Scientist: How does a nanobody grip a surface where charged side chains, which water solvates well, lie among aromatic and aliphatic ones? That is the problem at this site on an ABC transporter substrate-binding protein from a Gammaproteobacteria bacterium.

The target sequence is: MKTFATLALVLLSLVVQADNRTPDQVVTETAETLARHIEGKQAWLAANPAELYKLVDEVFLPVFDTDYAGRLVLGKNWRTATPEQRKKFIDTFYDFLLHSYARHVLRFERDKVRILPAASAVPDPKNTVVKSIMQLDDGTTLPVNYSLHKTKDGWRAFDVRIEGISYVQNYRNQFNAEISAKGIDAVIARLQADAAKMDTIASPGPKPAVPGAAPK

The starting nanobody is: QVQLQESGGGLVQAGGSLRLSCATSTHISSIDEMAWFRQAPGKEREFVAVLILVLGDADYANSVKNRFTISRDNAKNTVYLQMNSLKPEDTAVYYCAALQYTDDSDLDSGYDNWGQGTQVTVSS

A model of the two together, with the target as the first chain:
């Protein structure tokens, strides 16, 4: 198993080297990298959550801007949070997302997703949306759009929008209400507890608490 | 460096409406947030509204919620503040502000760029 861990580190390093890609290439290559890493390993990864979390983190961390997404999610509460609270929230929220959604990654099918070329009339844009279409089992399609912004290390994603519903906007609205009621430290503690609860689920059956599956 | 130019201020009767404009020197797709602040004489500058351009989402101070609306026109590189049901306590200089995130920016920083302000006076 140490040999596979070493190989995963080498593959992650190769992904991080791609800094001249277009926004649609970043999304496409990340999807292809994910598909390669899970191929033939889905049952093993489902049985080994720590390895699943590590794989998902290594595939997405180079292309996701956690600091920026966390800033947007905190919204107006960012300015009243201390630098330590900001960092703890960002790390805790990412960990919560990882533990809440990593197992859904195992159902990813590259051939059911079509990623469209990015287009912009603005010279040298700083922000863009990559559109994609996901085919569902009943043959209908679902728009899944990714928001990216340009950094000095390349294009990085900070939001996903499914059927017009932004994950960042939804969490921002939820956390704004919770922080207003209980303060940011209470929200951080809740997210830590929720992530830890996912860790005690060795093999998820249908748990009602995994509906980061959208409120309908 | 983004330059901001406010316009649309003036004198209006209580209960009336004004629309403020903030034109930017760059395409607004390069700006992450645009906000309005106001400062009455002898008071500190206070938050009024923000448009999170990258999300298309807005937040408002409680004192203006349901009376003020922030919006944009991308083709004109302009953000607007529609102010309805104006009250004498809305009298202030209104400032536009913009934030551009970079990897090198301290996320703790406030808004990077500010306009010179436009006076709004609401008579009773």
């Amino acid at each position: 198993m140490k040999t596979f861990a070493t190989l995963a580190l080498v593959l992650l390093s190769l992904v991080v080297q791609a800094d001249n890609r277009t926004p649609d290439q970043v999304v496409t290559e990340t999807a292809e990298t994910l598909a390669r890493h899970i191929e033939g390993k889905q049952a093993w990864l489902a049985a080994n959550p720590a390895e699943l979390y590590k794989l998902v983190d290594e595939v997405f961390l180079p292309v996701f801007d956690t600091d920026y997404a966390g800033r947007l999610v905190l919204g107006k509460n960012w300015r009243t949070a201390t630098p330590e609270q900001r960092k703890k929230f960002i790390d805790t929220f990412y960990d919560f997302l990882l533990h809440s959604y990593a197992r859904h990654v195992l159902r990813f099918e590259r051939d059911k997703v079509r990623i469209l070329p990015a287009a912009s009339a603005v010279p040298d844009p700083k922000n863009t949306v990559v559109k994609s279409i996901m085919q569902l089992d009943d043959g209908t399609t679902l728009p899944v759009n990714y928001s990216l912004h340009k950094t000095k290390d390349g294009w990085r994603a900070f939001d996903v929008r499914i059927e017009g519903i932004s994950y960042v906007q939804n969490y921002r609205n939820q956390f704004n209400a919770e922080i207003s009621a209980k303060g940011i430290d209470a929200v951080i503690a809740r997210l830590q507890a929720d992530a830890a609860k996912m860790d005690t689920i060795a093999s998820p059956g249908p748990k009602p608490a995994v509906p980061g599956a959208a409120p309908k | 460096q983004v330059q901001l130019q406010e316009s649309g201020g003036g004198l209006v009767q209580a209960g009336g409406s004004l629309r403020l404009s903030c034109a930017t020197s760059t395409h607004i797709s390069s700006i992450d947030e645009m906000a309005w602040f106001r400062q009455a004489p002898g008071k500190e500058r206070e938050f009024v509204a923000v448009l999170i351009l990258v999300l298309g989402d807005a937040d408002y101070a409680n004192s203006v919620k349901n009376r003020f609306t922030i919006s944009r026109d991308n083709a004109k590189n302009t953000v607007y503040l529609q102010m309805n049901s104006l009250k004498p306590e809305d009298t202030a200089v209104y400032y536009c502000a913009a934030l551009q995130y970079t990897d090198d920016s301290d996320l703790d920083s406030g808004y990077d760029n500010w306009g010179q302000g436009t006076q709004v006076t609401v008579s009773s």

Colleague: Every structure and outcome here is computed, and none rests on a binding measurement. Numbering runs sequentially along each chain, without an antibody scheme. Each candidate is built on the incumbent, the best design so far, and compared with it.

Scientist: Take D32->T in CDR1 with Y101->F in CDR3. Both original residues rest against the target's Y68, and D32 also hydrogen-bonds to it. What happens?

Colleague: The modelled interaction gets weaker. Both replacements keep those Y68 contacts, so the local picture doesn't explain the loss. Elsewhere, binder D103 leaves target T151, but neither substitution can be singled out.

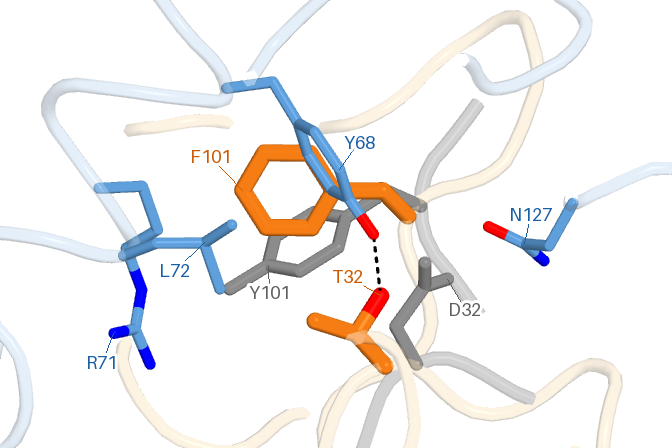
D32->T and Y101->F near target Y68 and R71, with old side chains gray, new ones orange and target residues blue. Here and below, any dashes link polar atoms that lie close in one sampled model; the text counts only contacts that most of the models share.

Scientist: What about I52->Q with D103->T? I52 in CDR2 only grazes target L72 and R172. D103 in CDR3 touches target T151 and K152, bonding to the latter's backbone, but lies near the acidic D65 and D153.

Colleague: Predicted binding stays about the same, so the incumbent stands. Q52 settles against target L72, while T103 touches K152 without the hydrogen bond. Relief from charge repulsion may be offset by the lost contacts.

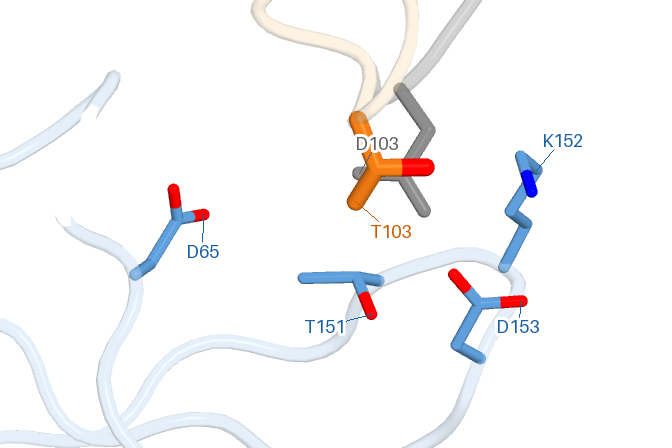
D103->T beside target D65, T151, K152 and D153.

Scientist: Suppose we combine D57->Y and L107->D. In CDR2, D57 touches target Q169 and forms a salt bridge with R172. In CDR3, L107 lies against target D67 and W78, with a backbone hydrogen bond to W78.

Colleague: That is predicted to weaken binding greatly. Y57 keeps only the Q169 contact, D107 finds no stable partner, and the nanobody shifts, separating its E33 from target R71. Removing a paired charge and placing an acid near target D67 could both be costly.

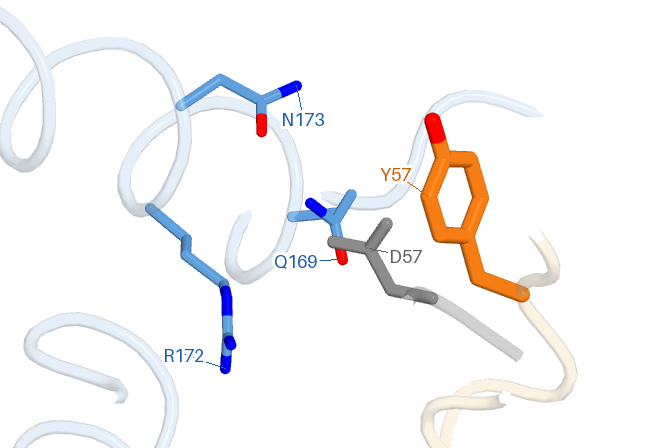
D57->Y with target Q169, R172 and N173.

Scientist: How do V54->I and Y101->W fare? V54 in CDR2 nestles against target L72, N127 and F158, and Y101 against target Y68.

Colleague: Together they are predicted to be harmless, with no real gain. I54 keeps the same partners, while W101 spreads over target D67, Y68, R71 and W78. Some CDR1 contacts disappear, which may cancel any benefit from the larger ring.

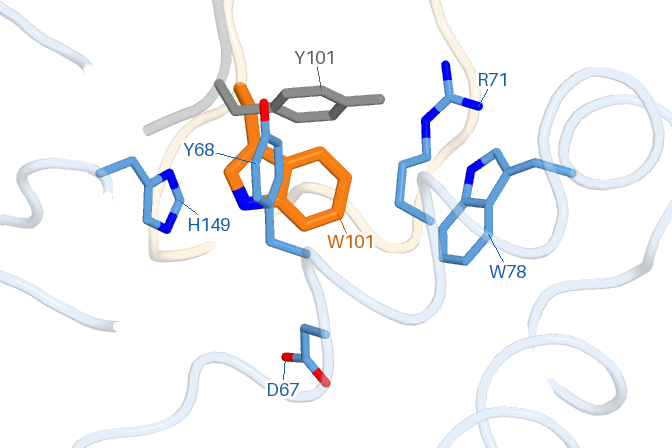
Y101->W among target D67, Y68, R71 and W78.

Scientist: And G110->D? This CDR3 glycine has no lasting contact with the target.

Colleague: The modelled interaction hardly changes, and the candidate is set aside. D110 forms a salt bridge with target R79, and framework residues F37 and F47 meet target R79 and K76, respectively. Binder H27 and S29 lose their contacts, so this may amount to an even trade.

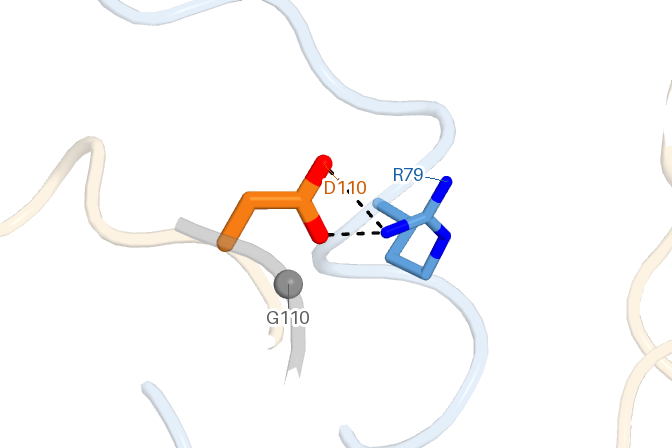
G110->D next to target R79.

Scientist: Consider I52->Q with L107->Y. I52 brushes target L72 and R172, while L107 leans on target D67 and W78.

Colleague: The pair is expected neither to help nor to hurt. Q52 meets target L72, and Y107 covers Y68, R71 and W78 while keeping its backbone bond to W78. That patch seems to have room for an aromatic ring, with no evident reward.

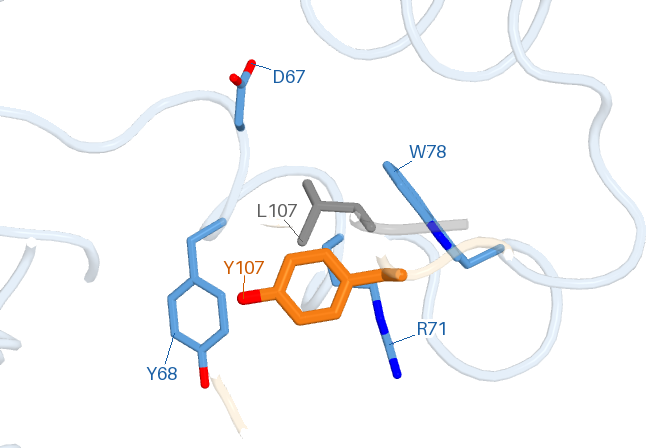
L107->Y amid target D67, Y68, R71 and W78.

Scientist: What does S29->Y do in CDR1? The serine's backbone hydrogen-bonds to target N127.

Colleague: It leaves predicted binding much as it is. Y29 gives up that bond and lies against target V122, which binder H27 no longer touches. One ring apparently stands in for another.

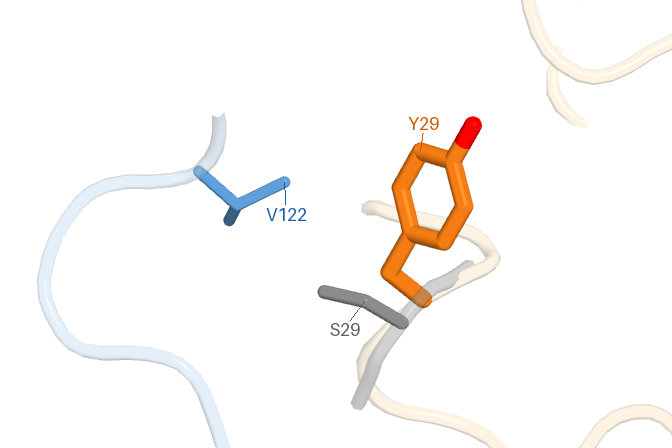
S29->Y alongside target V122.

Scientist: Now the neighbors L107->P and D108->L. L107 contacts target D67 and W78, and D108 makes a salt bridge with target R86.

Colleague: This candidate is expected to hurt. P107 preserves the leucine's contacts, while L108 touches target W78 and P83 and holds R86 only through its backbone. The missing salt bridge is a plausible cause, though proline may also constrain the loop unfavorably.

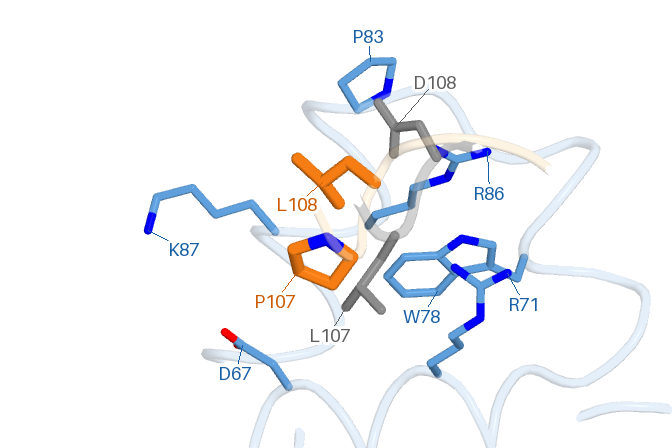
L107->P and D108->L near target D67, W78, P83 and R86.

Scientist: What follows from E33->Q? This CDR1 glutamate pairs with target R71.

Colleague: The modelled interaction gets far weaker. No reliable bound arrangement emerges, so there are no new contacts to describe. Glutamine is about the same size but neutral, which suggests that the charge facing R71 helps position the whole nanobody.

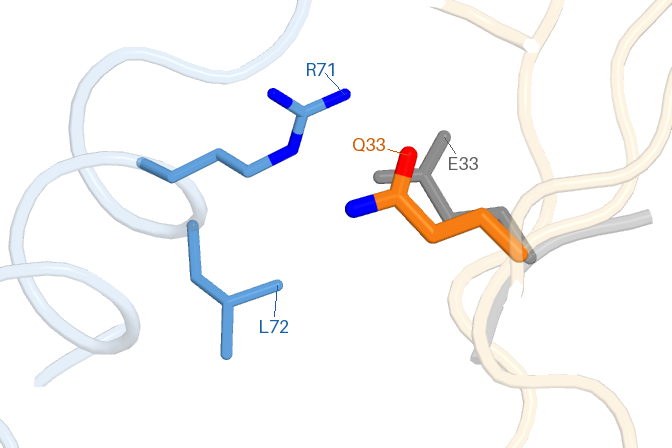
E33->Q with target R71 and L72.

Scientist: How about S30->T with L55->E? S30 in CDR1 touches target K126, and L55 in CDR2 sits against target L72 and V168.

Colleague: The combination is predicted to be harmful. T30 scarcely reaches K126. E55 gains a salt bridge to target R172, but loses the hydrophobic contacts and approaches the target's acidic D159. That looks like a poor exchange, although the threonine may contribute too.

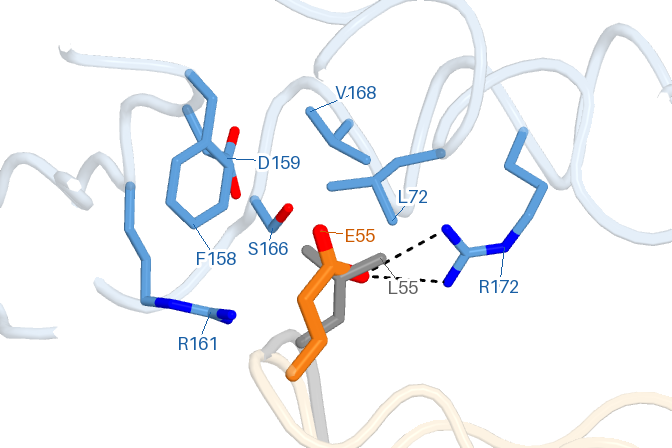
L55->E among target L72, D159, V168 and R172.

Scientist: Take D103->P with G110->D. D103 contacts target T151 and K152, close to the acids D65 and D153, while G110 has no regular partner.

Colleague: The modelled interaction gets stronger, and this becomes the incumbent. P103 rests on target H149 and T151, and D110 pairs with R79. Binder F37 and F47 join the interface, while D32 trades its hydrogen bond to target Y68 for a salt bridge with K126. Since G110->D alone changes little, proline seems to matter, by itself or in combination. It may stiffen the loop as well as remove repulsion, because the candidate with threonine there also sheds the charge and gains nothing.

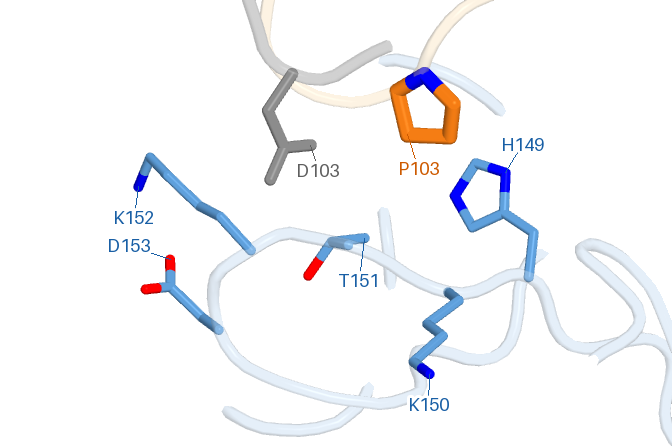
D103->P beside target H149, T151, K152 and D153.

Scientist: With P103 and D110 carried forward, what does L99->F do? This CDR3 leucine only skims target R71.

Colleague: It is predicted to strengthen binding, so F99 joins the incumbent. The ring lies against R71, and binder E33 regains a salt bridge to that arginine which the previous incumbent lacks. Binder D32 also recovers its bond to target Y68, though L107 stops leaning on target W78. An aromatic face suits arginine's flat, positive group and may steady it for the glutamate.

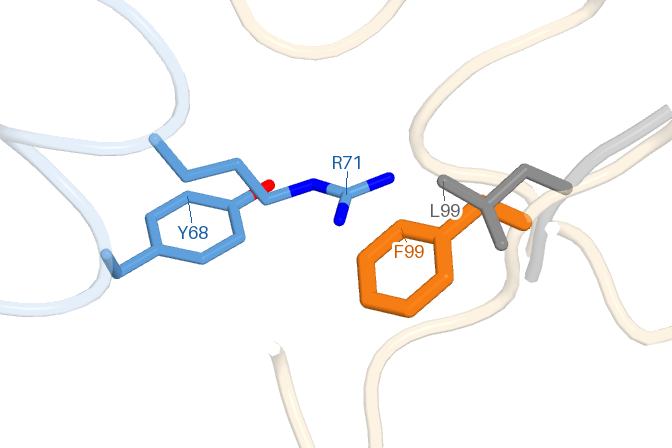
L99->F next to target Y68 and R71.

Scientist: And S30->Q? In this incumbent, S30 hydrogen-bonds through its backbone to target K126.

Colleague: Expected binding is essentially unchanged. Q30 keeps the bond and adds side-chain contact with K126. A backbone bond needs no particular side chain, and touching a flexible lysine probably adds little.

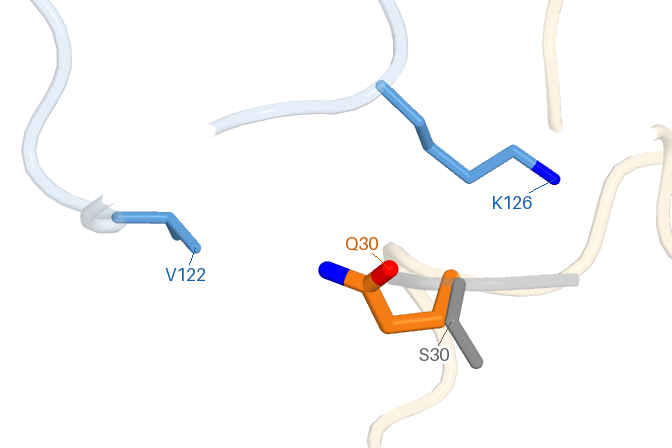
S30->Q near target V122 and K126.

Scientist: What of E33->D, where the glutamate forms its salt bridge with target R71?

Colleague: That substitution is predicted to weaken binding. D33 still pairs with R71, but CDR3 rearranges: binder L107 loses its contact with target Y68 and its backbone bonds to R71 and W78, meeting R86 and K87 instead. The shorter acid may keep the bridge at the expense of the surrounding fit.

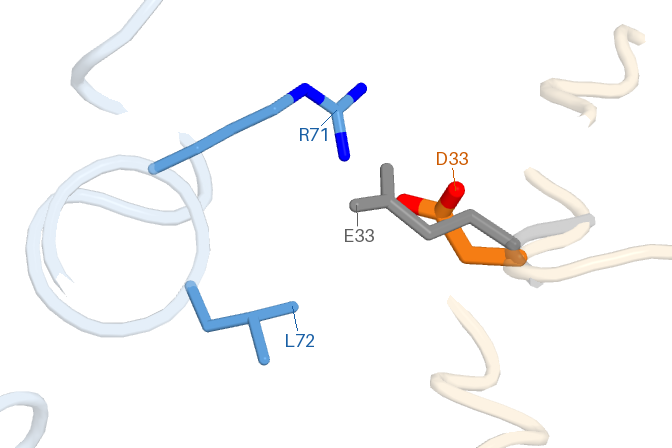
E33->D with target R71 and L72.

Scientist: How does S30->R fare, given the serine's backbone bond to target K126?

Colleague: It is predicted to be harmless but no improvement. R30 lies along K126 and hydrogen-bonds to the backbone of target D124 instead. Exchanging one bond for another probably leaves the balance even.

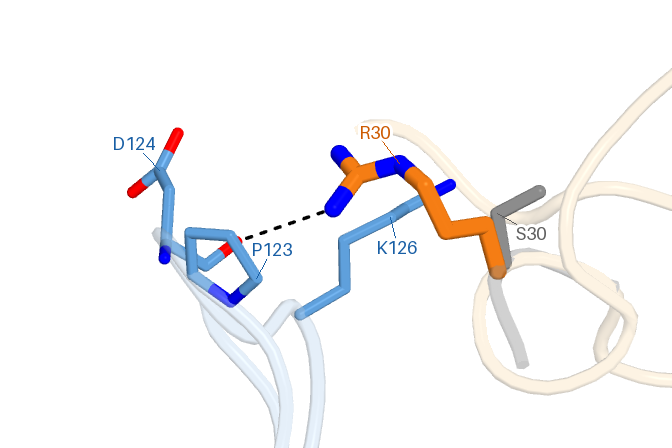
S30->R beside target P123, D124 and K126.

Scientist: Consider S30->Y with D57->I. S30 has that bond to target K126, while D57 hydrogen-bonds to target Q169 and pairs with R172.

Colleague: This is expected to hurt badly. Y30 touches target V122 and K126 and bonds to the backbone of P123. I57 still touches Q169 but loses the polar interactions, and binder D59 lets go of target N176. Other substitutions at 30 are tolerated alone, and both candidates lacking D57 fall sharply, so suspicion rests on the missing acid, though no candidate isolates it.

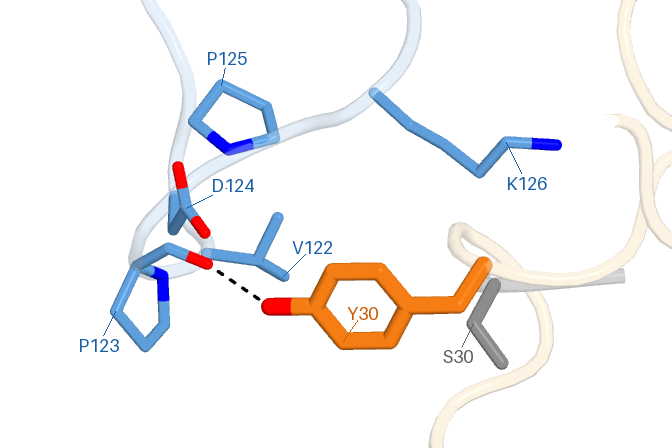
S30->Y among target V122, P123 and K126.

Scientist: And V54->I by itself? The valine now contacts target L72 and F158.

Colleague: The modelled interaction holds level, and valine stays. I54 keeps both partners and reaches target N127, while binder L55 loses touch with F158. The neighbors may be sharing limited hydrophobic space.

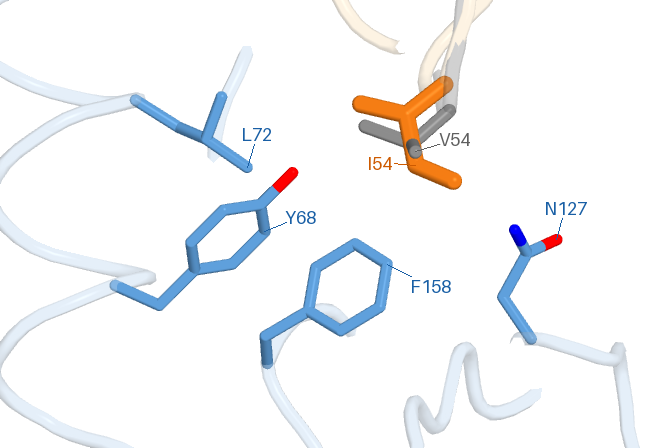
V54->I amid target Y68, L72, N127 and F158.

Scientist: Which design comes out best overall?

Colleague: The one carrying L99->F, D103->P and G110->D, which is predicted to bind far more strongly than the start, with a confidently modelled interface.

Its sequence is: QVQLQESGGGLVQAGGSLRLSCATSTHISSIDEMAWFRQAPGKEREFVAVLILVLGDADYANSVKNRFTISRDNAKNTVYLQMNSLKPEDTAVYYCAAFQYTPDSDLDSDYDNWGQGTQVTVSS

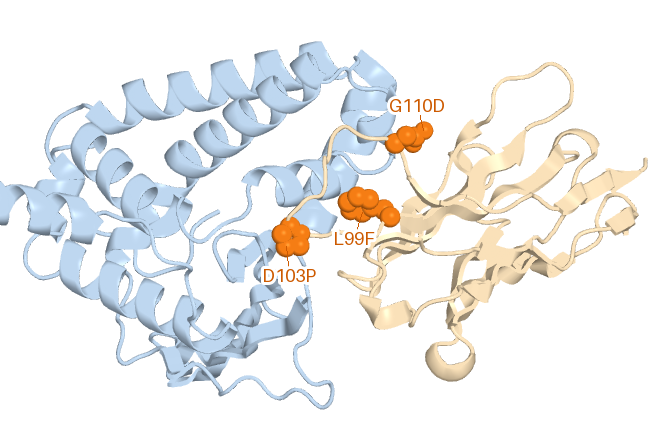
The whole final complex, with the target pale blue, the binder pale orange and the side chains from L99->F, D103->P and G110->D as orange spheres.

Scientist: So what does this target want from a binder?

Colleague: The predictions favor acids facing its arginines. The clearest case is binder E33 against target R71, where both charge and length appear to count. Binder D57 against target R172 and D108 against R86 also look important, on the evidence of paired substitutions. D110 reaches target R79 but brings little alone.

They also favor an aromatic ring at binder 99 against target R71, proline at 103 beside target T151 and K152, aliphatic side chains at 54 and 55 over target L72 and F158, and leucine or a similarly bulky, uncharged residue at 107. Extra bulk at binder 29, 30, 54 or 101 shows no predicted benefit.

They argue against neutralizing or shortening binder E33 and, less directly, against removing the acids at 57 and 108 or adding acids at 55 and 107, near the target's own D159 and D67.